# Reading a nanobody interface with a DUF4160 protein

The target is a DUF4160 domain-containing protein from Acidobacteriota, possibly just one domain of it.

Target sequence: MPTIWRSGGFRFVIWPDDHTPPHIHVVRGDRVVAVVNLAVDGHPISIRVNYGMKRQEMAFALAVVGENNDLFTREWVKIHGKW

The binder is a 126-residue nanobody.

Starting sequence: EVQLLESGGGLVQAGDSLRLSCAASGRLNSDRVDGWFRQAPGKEREFVAAIDKIDGSTYYADSVKGRFTISRDNAKNTVYLQMNSLKPEDTAIYYCAAIEFYYRGGSYEADVKIYWGQGTQVTVSS

Structure prediction before any mutation:
């Protein structure tokens, strides 16, 4: 699985066969625990789905995505060619 | 209008303790997460701790586990960060944050709104 970032016991992953809008899979162990939409085109970061992360853990994940939003967007474009 | 007001920062020695406070005013959804973040000179803002406003569950960055404790006083609408065994690498501007989740149709999609305080300086000398 192509891990873009690791932090706090979570992996942040972009899937090669996914489609827009740009998003990050948050993974713990071998399970996707949330999907987070990246901030692009003036849209703020949002939660696409939460598969069971506690909200205080989600706050951590949102901080990581926000801090690395430019990096994650560039990696999305490398993989998918656009956003 | 939402305002977050941090207090309790200062200059301390390595090994000392310090307690930060964040008082919230204005209309904040009680269904939220409050947290602390910090930014050291020349570094990006990083997560420190978060607490669920409703059930009190906490989450900590690995670098502060066992030394820092986040807590709340819901009657005062205030969140605290107790910082023990302080190290020079804890030197940073500490920001409190309130994170609101606006769910669309249950627990699937949510908009996120983050309110930030102005920051309070913590300096730990060796």
């Amino acid at each position: 699985m192509p891990t873009i970032w690791r932090s706090g016991g979570f992996r942040f992953v972009i899937w090669p066969d996914d489609h827009t809008p740009p998003h990050i899979h948050v993974v713990r162990g071998d399970r996707v625990v949330a999907v987070v939409n990246l901030a692009v085109d003036g849209h703020p970061i949002s939660i696409r789905v939460n598969y069971g992360m506690k909200r205080q853990e989600m706050a951590f994940a949102l901080a990581v995505v926000g801090e690395n939003n430019d990096l994650f967007t560039r990696e999305w474009v490398k993989i998918h060619g656009k956003w | 209008e939402v305002q977050l007001l941090e207090s309790g920062g200062g200059l301390v020695q390595a090994g000392d303790s310090l307690r930060l406070s964040c008082a919230a005013s204005g209309r904040l959804n009680s269904d939220r997460v409050d947290g602390w973040f910090r930014q050291a000179p020349g570094k990006e803002r990083e997560f420190v701790a978060a607490i669920d406003k409703i059930d009190g569950s906490t989450y900590y960055a690995d670098s502060v586990k066992g030394r820092f404790t986040i807590s709340r006083d819901n009657a005062k609408n205030t969140v605290y960060l107790q910082m023990n065994s302080l190290k020079p690498e804890d030197t940073a501007i500490y920001y409190c944050a309130a994170i609101e989740f606006y769910y669309r149709g249950g627990s699937y999609e949510a908009d996120v709104k983050i309110y930030w305080g102005q920051g309070t300086q913590v300096t730990v000398s060796s």

The site combines a helical stretch of the target, Arg55 to Glu67, with a strand around Ile47 and nearby loops. Numbering is sequential along each chain, without an antibody scheme. All structures and outcomes here are computed, and none is measured. Each mutant is built on and compared with the baseline, the best design so far.

## 1. Position 58

Q: Binder Thr58, in CDR2, grazes target Gln56. What does Thr58 to Tyr do?

A: Predicted affinity is essentially unchanged, and the baseline stays. Tyrosine also only grazes Gln56, so its ring apparently finds little to grip.

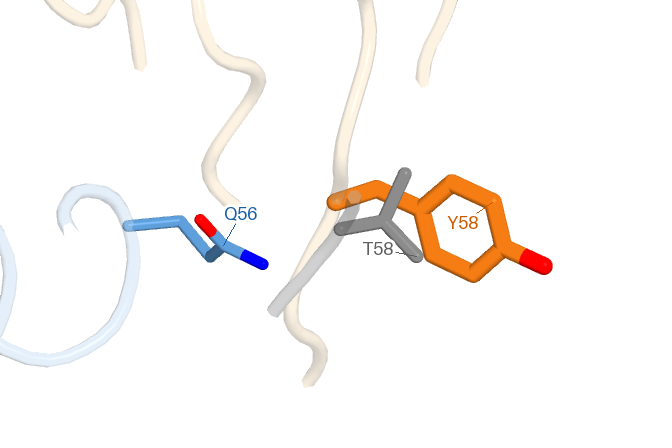
Thr58 to Tyr beside target Gln56, with the old side chain gray, the new one orange and target residues blue. Dashes in these pictures mark polar contacts in a single prediction; a bond that most other predictions lack is treated as absent in the text.

## 2. Positions 57 and 111

Q: Binder Ser57 lightly touches target Gln56, and binder Asp111 brushes target Ser46. What follows from Ser57 to Thr with Asp111 to Ile?

A: The mutant is inferior by the score and is dropped. It has no reliable pose, and such slight original contacts do not explain why.

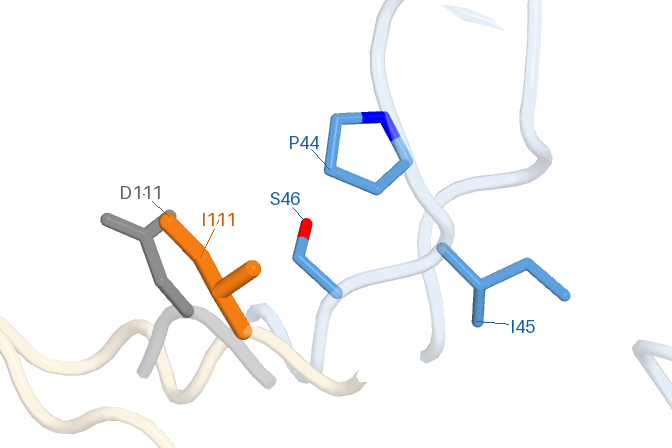
Asp111 to Ile near target Pro44, Ile45 and Ser46.

## 3. Position 33

Q: Binder Val33, in CDR1, packs against target Arg55, Gln56 and Ala59. How does Val33 to Gln fare?

A: Predicted affinity decreases sharply, so valine stays. The model cannot place this mutant confidently. A longer, polar side chain probably fits poorly where compact valine meets the helix.

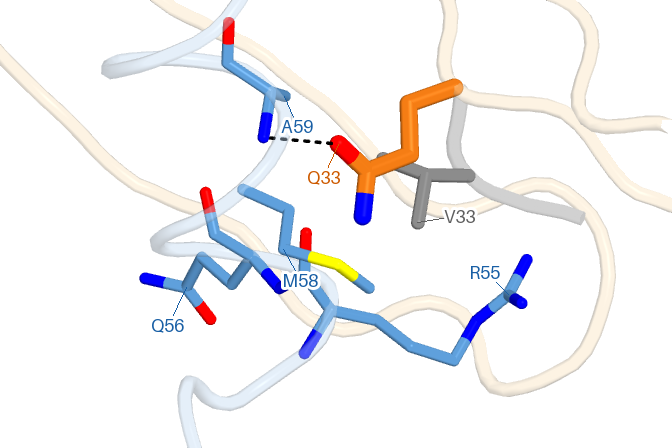
Val33 to Gln with target Arg55, Gln56, Met58 and Ala59.

## 4. Positions 57 and 110

Q: Binder Ser57 skims target Gln56, while Ala110 in CDR3 packs against target Ile47 and shares a backbone hydrogen bond with it. What about Ser57 to Asp with Ala110 to Glu?

A: The pair is predicted to stabilize the complex and becomes the baseline. Asp57 forms a salt bridge with target Lys54, and Glu110 keeps the backbone bond but loses the packing. Binder Arg104 and Glu109 gain hydrogen bonds to target Ser46 and Asn37, respectively, and binder Asp111 meets target Pro44. CDR3 may be better seated, though this mutant alone cannot credit either substitution.

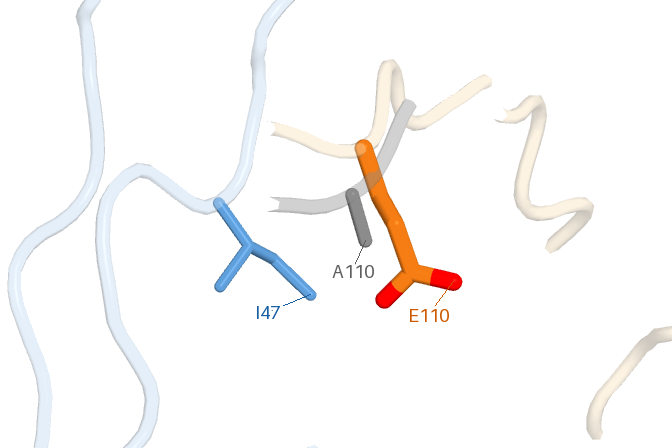
Ala110 to Glu beside target Ile47.

## 5. Position 57

Q: Binder Asp57 pairs with target Lys54. What happens with the reversion Asp57 to Ser?

A: The score hardly moves, and the baseline keeps Asp57. Serine gives up the bridge and merely brushes target Gln56. Elsewhere, binder Ile114 gains target Leu62 while binder Glu44 loses target Trp5. The bridge seems dispensable, which points to Glu110 as the source of the previous gain.

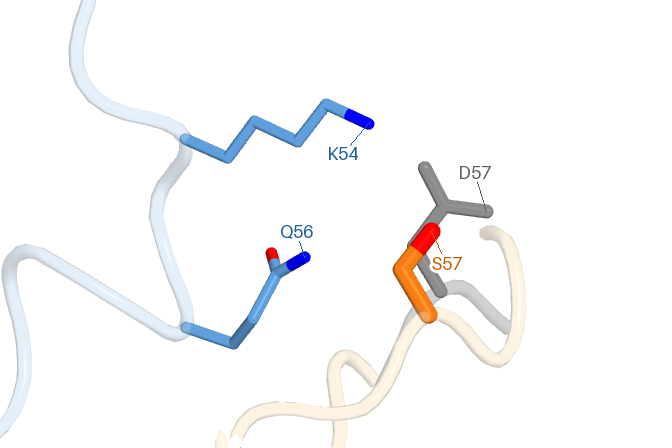
Asp57 to Ser near target Lys54 and Gln56.

## 6. Positions 59 and 112

Q: Binder Tyr59 rests on target Gln56 and Glu57. Binder Val112 contacts target Ile45, Ile47 and Leu62 and makes a backbone hydrogen bond with Ile45. What do Tyr59 to Phe and Val112 to Pro do?

A: Together they are predicted to destabilize the complex greatly and are discarded. No trustworthy pose emerges. Proline lacks an amide hydrogen and could disrupt the backbone pairing, but the lost tyrosine hydroxyl is not tested separately.

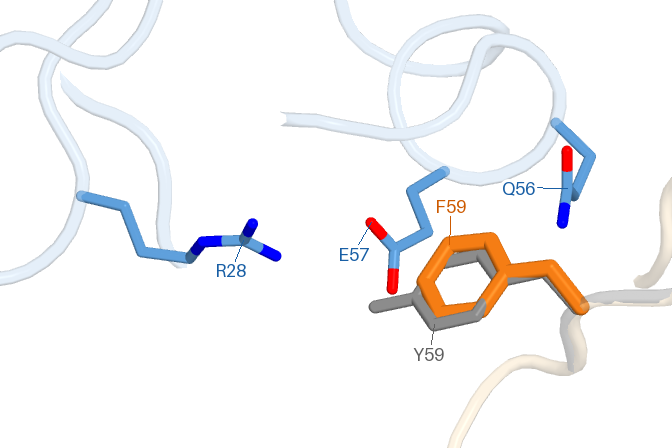
Tyr59 to Phe, overlaid on the baseline pose, with target Arg28, Gln56 and Glu57.

## 7. Positions 50, 59, 99 and 101

Q: Binder Ala50 contacts target Gln56; Tyr59, target Gln56 and Glu57; Ile99, target Ala59; and Phe101, target Ile47, Arg55 and Leu62. What comes of Ala50 to Asn, Tyr59 to Asn, Ile99 to Met and Phe101 to Trp?

A: This mutant is far inferior by the score, so the baseline holds. Its pose is uncertain. Reshaping four packing residues may spoil the fit, with none identifiable as the cause.

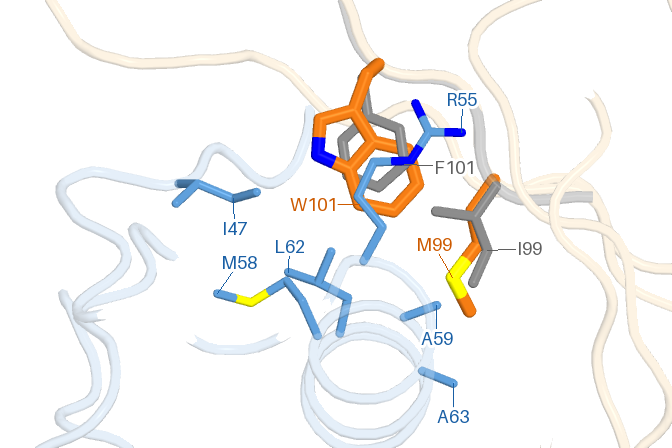
Phe101 to Trp and Ile99 to Met near target Ile47, Arg55, Ala59 and Leu62.

## 8. Position 52

Q: Binder Asp52 forms a salt bridge with target Arg55. What is the effect of Asp52 to Gln?

A: Predicted affinity increases, making this the baseline. Gln52 only skims target Arg55 and Gln56, but binder Glu110 now bridges to Arg55. Removing one acid plausibly frees the arginine for a better-placed partner.

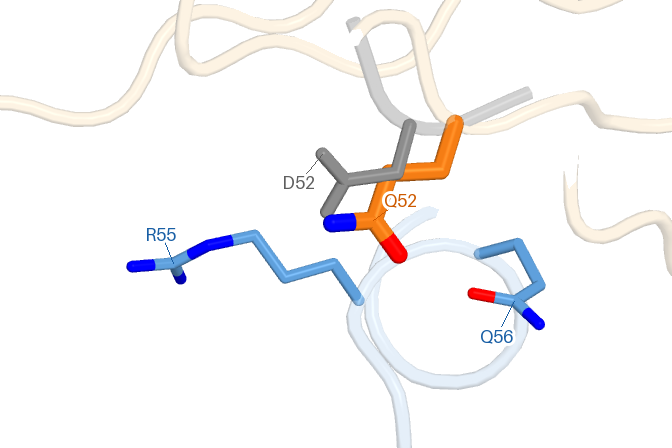
Asp52 to Gln with target Arg55 and Gln56.

## 9. Positions 57 and 110

Q: Binder Asp57 now just grazes target Lys54 and Gln56. Binder Glu110 bonds to the backbone of target Ile47 and pairs with target Arg55. How do Asp57 to Ser and Glu110 to Tyr fare?

A: A large decrease in predicted affinity rules them out. Ser57 brushes Gln56. Tyr110 keeps the backbone bond but only packs against Arg55, and binder Arg104 loses its bond to target Ser46. Since Ser57 made little difference earlier, losing the glutamate's salt bridge is the likelier cause.

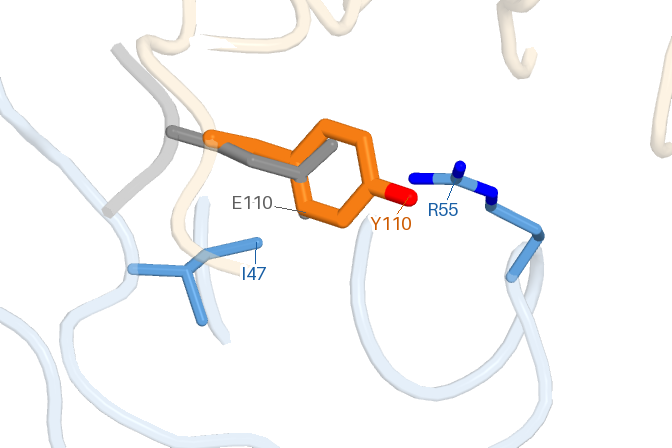
Glu110 to Tyr with target Ile47 and Arg55.

## 10. Positions 52, 101, 109 and 111

Q: Binder Gln52 skims target Arg55 and Gln56, and Phe101 contacts target Ile47, Arg55 and Leu62. Binder Glu109 hydrogen-bonds to target Asn37 and lies against Arg48, while binder Asp111 meets target Pro44. What about Gln52 to Met, Phe101 to Ile, Glu109 to Leu and Asp111 to Asn?

A: The set is predicted to destabilize the complex severely and is not kept. No dependable pose results. Losing the aromatic ring or the two acids could each contribute.

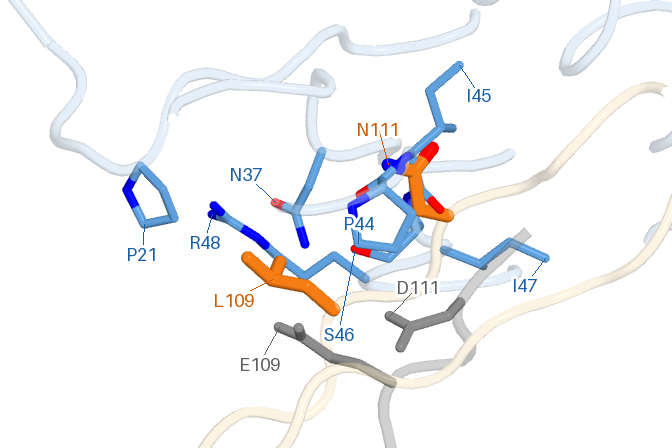
Glu109 to Leu and Asp111 to Asn, overlaid on the baseline pose, near target Asn37, Pro44 and Arg48.

## 11. Positions 103 and 109

Q: Binder Tyr103 brushes target Arg55, and binder Glu109 engages target Asn37 and Arg48. What follows from Tyr103 to Phe with Glu109 to Met?

A: By the score the mutant is much inferior, and the baseline stands. Phe103 still brushes Arg55. Met109 keeps the Arg48 contact but loses the Asn37 hydrogen bond, a likely cost that new packing of binder Arg45 on target Glu67 does not offset. The tyrosine hydroxyl could matter too.

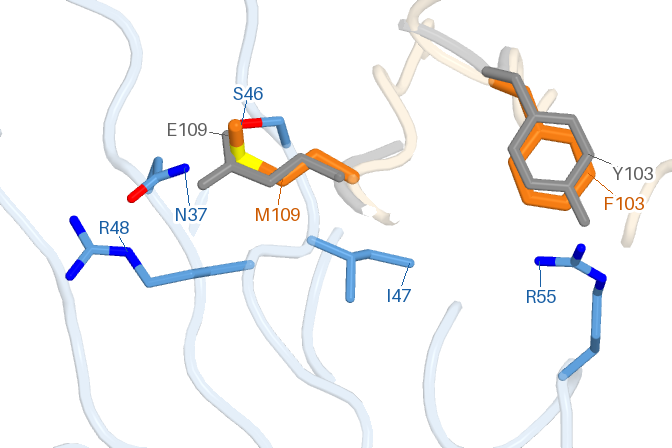
Glu109 to Met and Tyr103 to Phe near target Asn37, Arg48 and Arg55.

## 12. Positions 52, 59, 99 and 108

Q: Binder Gln52 skims target Arg55 and Gln56; Tyr59 covers target Gln56 and Glu57; Ile99 meets target Ala59; and Tyr108 has no lasting contact. What do Gln52 to Asn, Tyr59 to Leu, Ile99 to Val and Tyr108 to Asp do?

A: The mutant is superior by the score and becomes the baseline. Asn52 and Leu59 keep their predecessors' contacts, Asp108 has no steady partner, and Val99 adds target Leu62. Binder Phe101 gains target Ala59, binder Asp57 hydrogen-bonds to Gln56, and binder Arg45 replaces Trp116 against target Glu67, while binder Ala50 eases off Gln56. Smaller side chains may let the helix settle closer, but the credit belongs to the group.

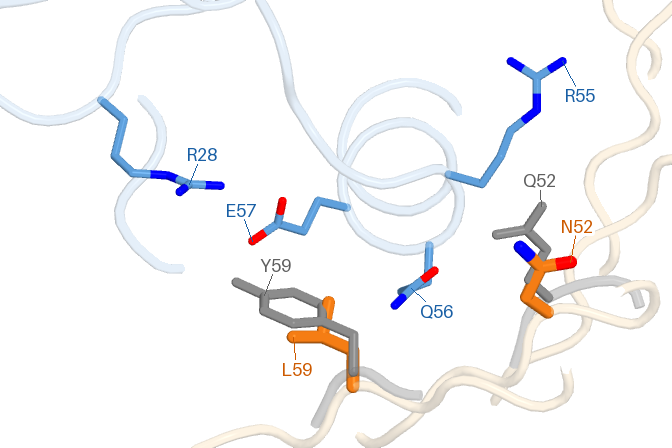
Tyr59 to Leu and Gln52 to Asn near target Arg55, Gln56 and Glu57.

## 13. Positions 31, 58, 101 and 110

Q: Binder Asp31 and Glu110 both pair with target Arg55, and Glu110 also holds target Ile47. Binder Thr58 grazes target Gln56, and Phe101 contacts target Ile47, Arg55, Ala59 and Leu62. What comes of Asp31 to Leu, Thr58 to Leu, Phe101 to Glu and Glu110 to Gln?

A: Predicted affinity decreases steeply, and the baseline remains. The pose is unresolved. Removing both acids from Arg55 and putting a charge into a hydrophobic patch are both plausible causes.

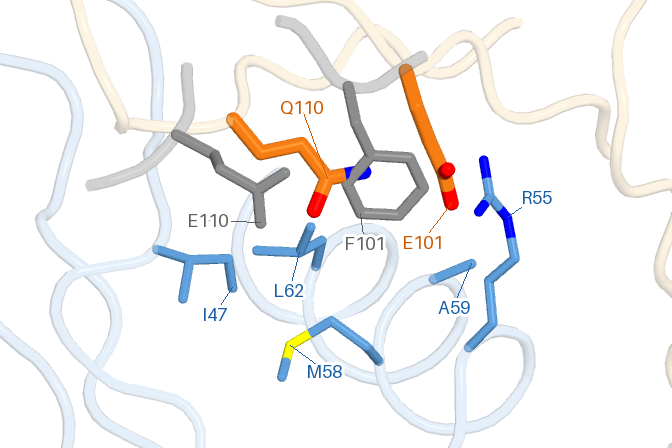
Phe101 to Glu and Glu110 to Gln near target Ile47, Arg55, Ala59 and Leu62.

## 14. Positions 110 and 114

Q: Binder Glu110 holds target Ile47 and Arg55, while binder Ile114 lies against target Leu62 and Ala63. How do Glu110 to Asn and Ile114 to Gly fare?

A: They are predicted to destabilize the complex strongly and are set aside. Asn110 retains only the backbone bond, and Gly114 makes no lasting contact. Binder Val99 loses Leu62, though binder Glu109 picks up Ile47. The lost salt bridge and thinner hydrophobic cover may both count.

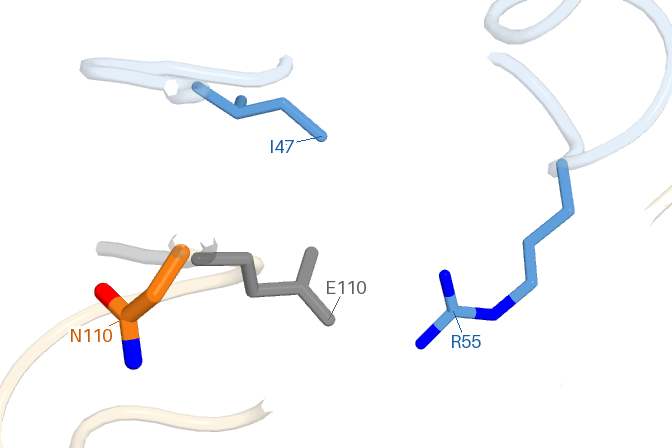
Glu110 to Asn beside target Ile47 and Arg55.

## 15. Position 99

Q: Binder Val99 packs against target Ala59 and Leu62. What does Val99 to Trp do?

A: Predicted affinity decreases, so valine stays. Trp99 keeps both contacts and adds a hydrogen bond to the Ala59 backbone. However, binder Phe37, Phe101 and Asp111 lose target Phe60, Ala59 and Pro44, respectively. The bulky ring probably props the surfaces apart.

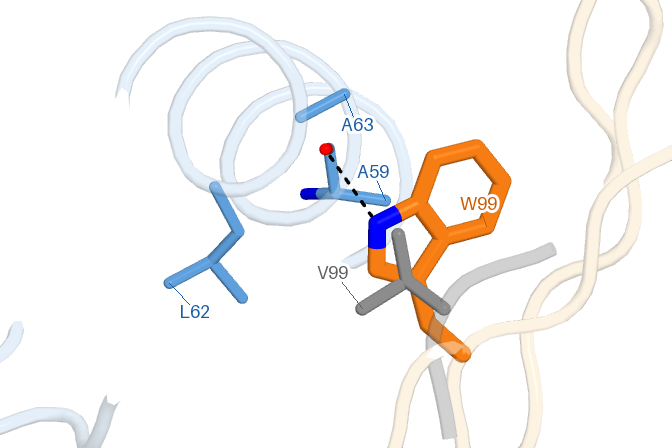
Val99 to Trp with target Ala59, Leu62 and Ala63.

## 16. Positions 101 and 112

Q: Binder Phe101 contacts target Ile47, Arg55, Ala59 and Leu62, while binder Val112 bonds to the target Ile45 backbone and packs with Ile45, Ile47 and Leu62. What about Phe101 to Trp with Val112 to Ser?

A: The result is far inferior by the score and is dropped. Trp101 trades Ile47 for target Met58, and Ser112 loses the backbone bond, only grazing Ile45 and Leu62. Binder Ile114 loses target Ala63 as binder Trp116 regains target Glu67. Together the substitutions seem to loosen the grip on the strand.

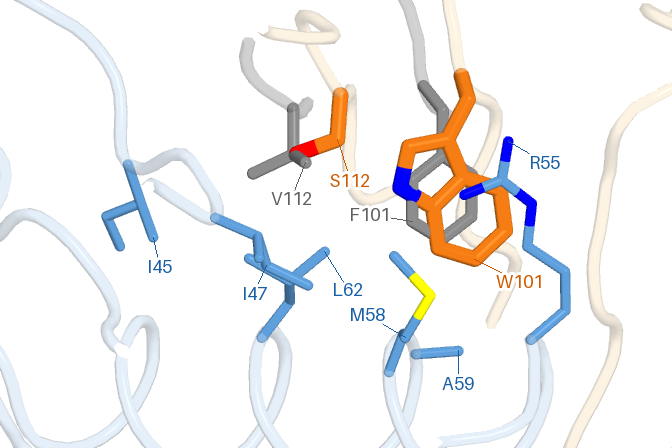
Phe101 to Trp and Val112 to Ser near target Ile45, Ile47, Met58 and Leu62.

## 17. Positions 99 and 104

Q: Binder Val99 meets target Ala59 and Leu62, and binder Arg104 hydrogen-bonds to target Ser46. What follows from Val99 to Asp with Arg104 to Tyr?

A: Predicted affinity decreases greatly, leaving the baseline in place. The model finds no convincing pose. Burying a carboxylate against nonpolar residues is probably costly, and losing the arginine may add to that.

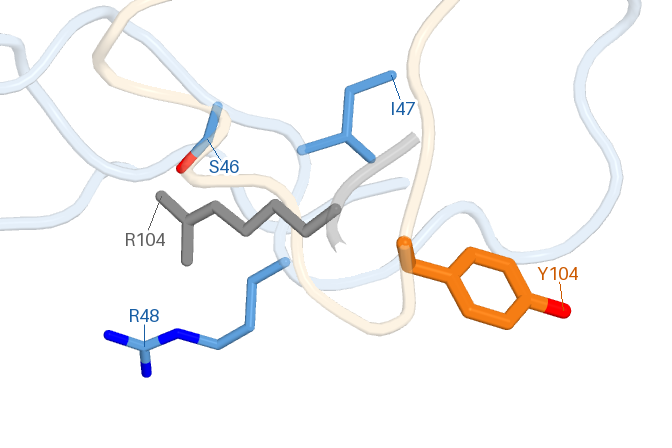
Arg104 to Tyr, overlaid on the baseline pose, near target Ser46, Ile47 and Arg48.

## 18. Positions 50, 52, 101 and 110

Q: Binder Ala50 and Asn52 skim target Gln56, with Asn52 also near target Arg55. Binder Phe101 spans target Ile47, Arg55, Ala59 and Leu62, and Glu110 holds Ile47 and Arg55. What do Ala50 to Val, Asn52 to Tyr, Phe101 to Ala and Glu110 to Met do?

A: They are predicted to destabilize the complex heavily and are not adopted. The pose is unreliable. A cavity at 101, a missing charge at 110 and crowding in CDR2 could all contribute.

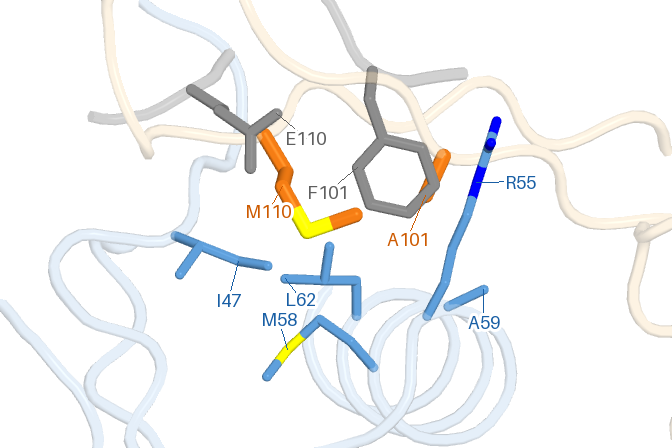
Glu110 to Met and Phe101 to Ala near target Ile47, Arg55, Ala59 and Leu62.

## What this target wants

The best design is mutant 12, which has a confidently modelled interface and is far superior to the start by the score. It carries Asp52 to Asn, Ser57 to Asp, Tyr59 to Leu, Ile99 to Val, Tyr108 to Asp and Ala110 to Glu.

Final sequence: EVQLLESGGGLVQAGDSLRLSCAASGRLNSDRVDGWFRQAPGKEREFVAAINKIDGDTLYADSVKGRFTISRDNAKNTVYLQMNSLKPEDTAIYYCAAVEFYYRGGSDEEDVKIYWGQGTQVTVSS

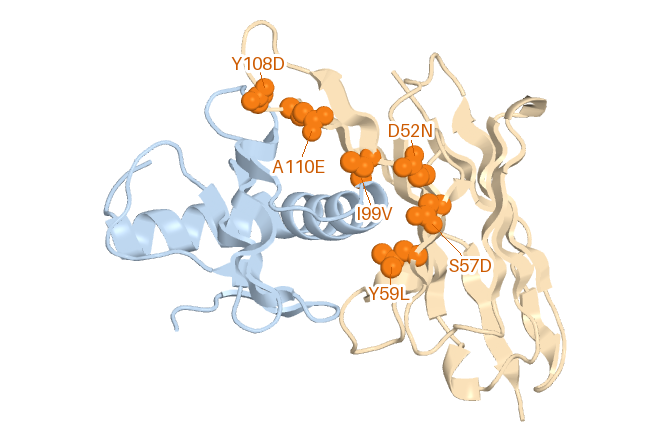
The final complex, with the target pale blue, the binder pale orange and side chains that differ from the start as orange spheres.

The predictions favor close hydrophobic packing on target Ile45, Ile47, Ala59, Leu62 and Ala63. Binder Val33 and Val99 supply compact side chains, alongside Phe101, Val112 and Ile114, while framework Phe37 and Phe47 cover target Phe60. Every mutant replacing Phe101 fares much worse, though none changes it alone.

They also favor CDR3 backbone bonds from binder 110 and 112 to target Ile47 and Ile45. Target Arg55 is best served by binder Asp31 and Glu110, with a neutral amide at 52. Polar Arg104 and Glu109 suit the surface around target Ser46 and Arg48, whereas binder 57 and 58 tolerate some change.

The predictions argue against glutamine at binder 33 and tryptophan at 99. Less directly, they warn against acids in the hydrophobic patch, proline or serine at 112, and removing the charge at 109 or 110.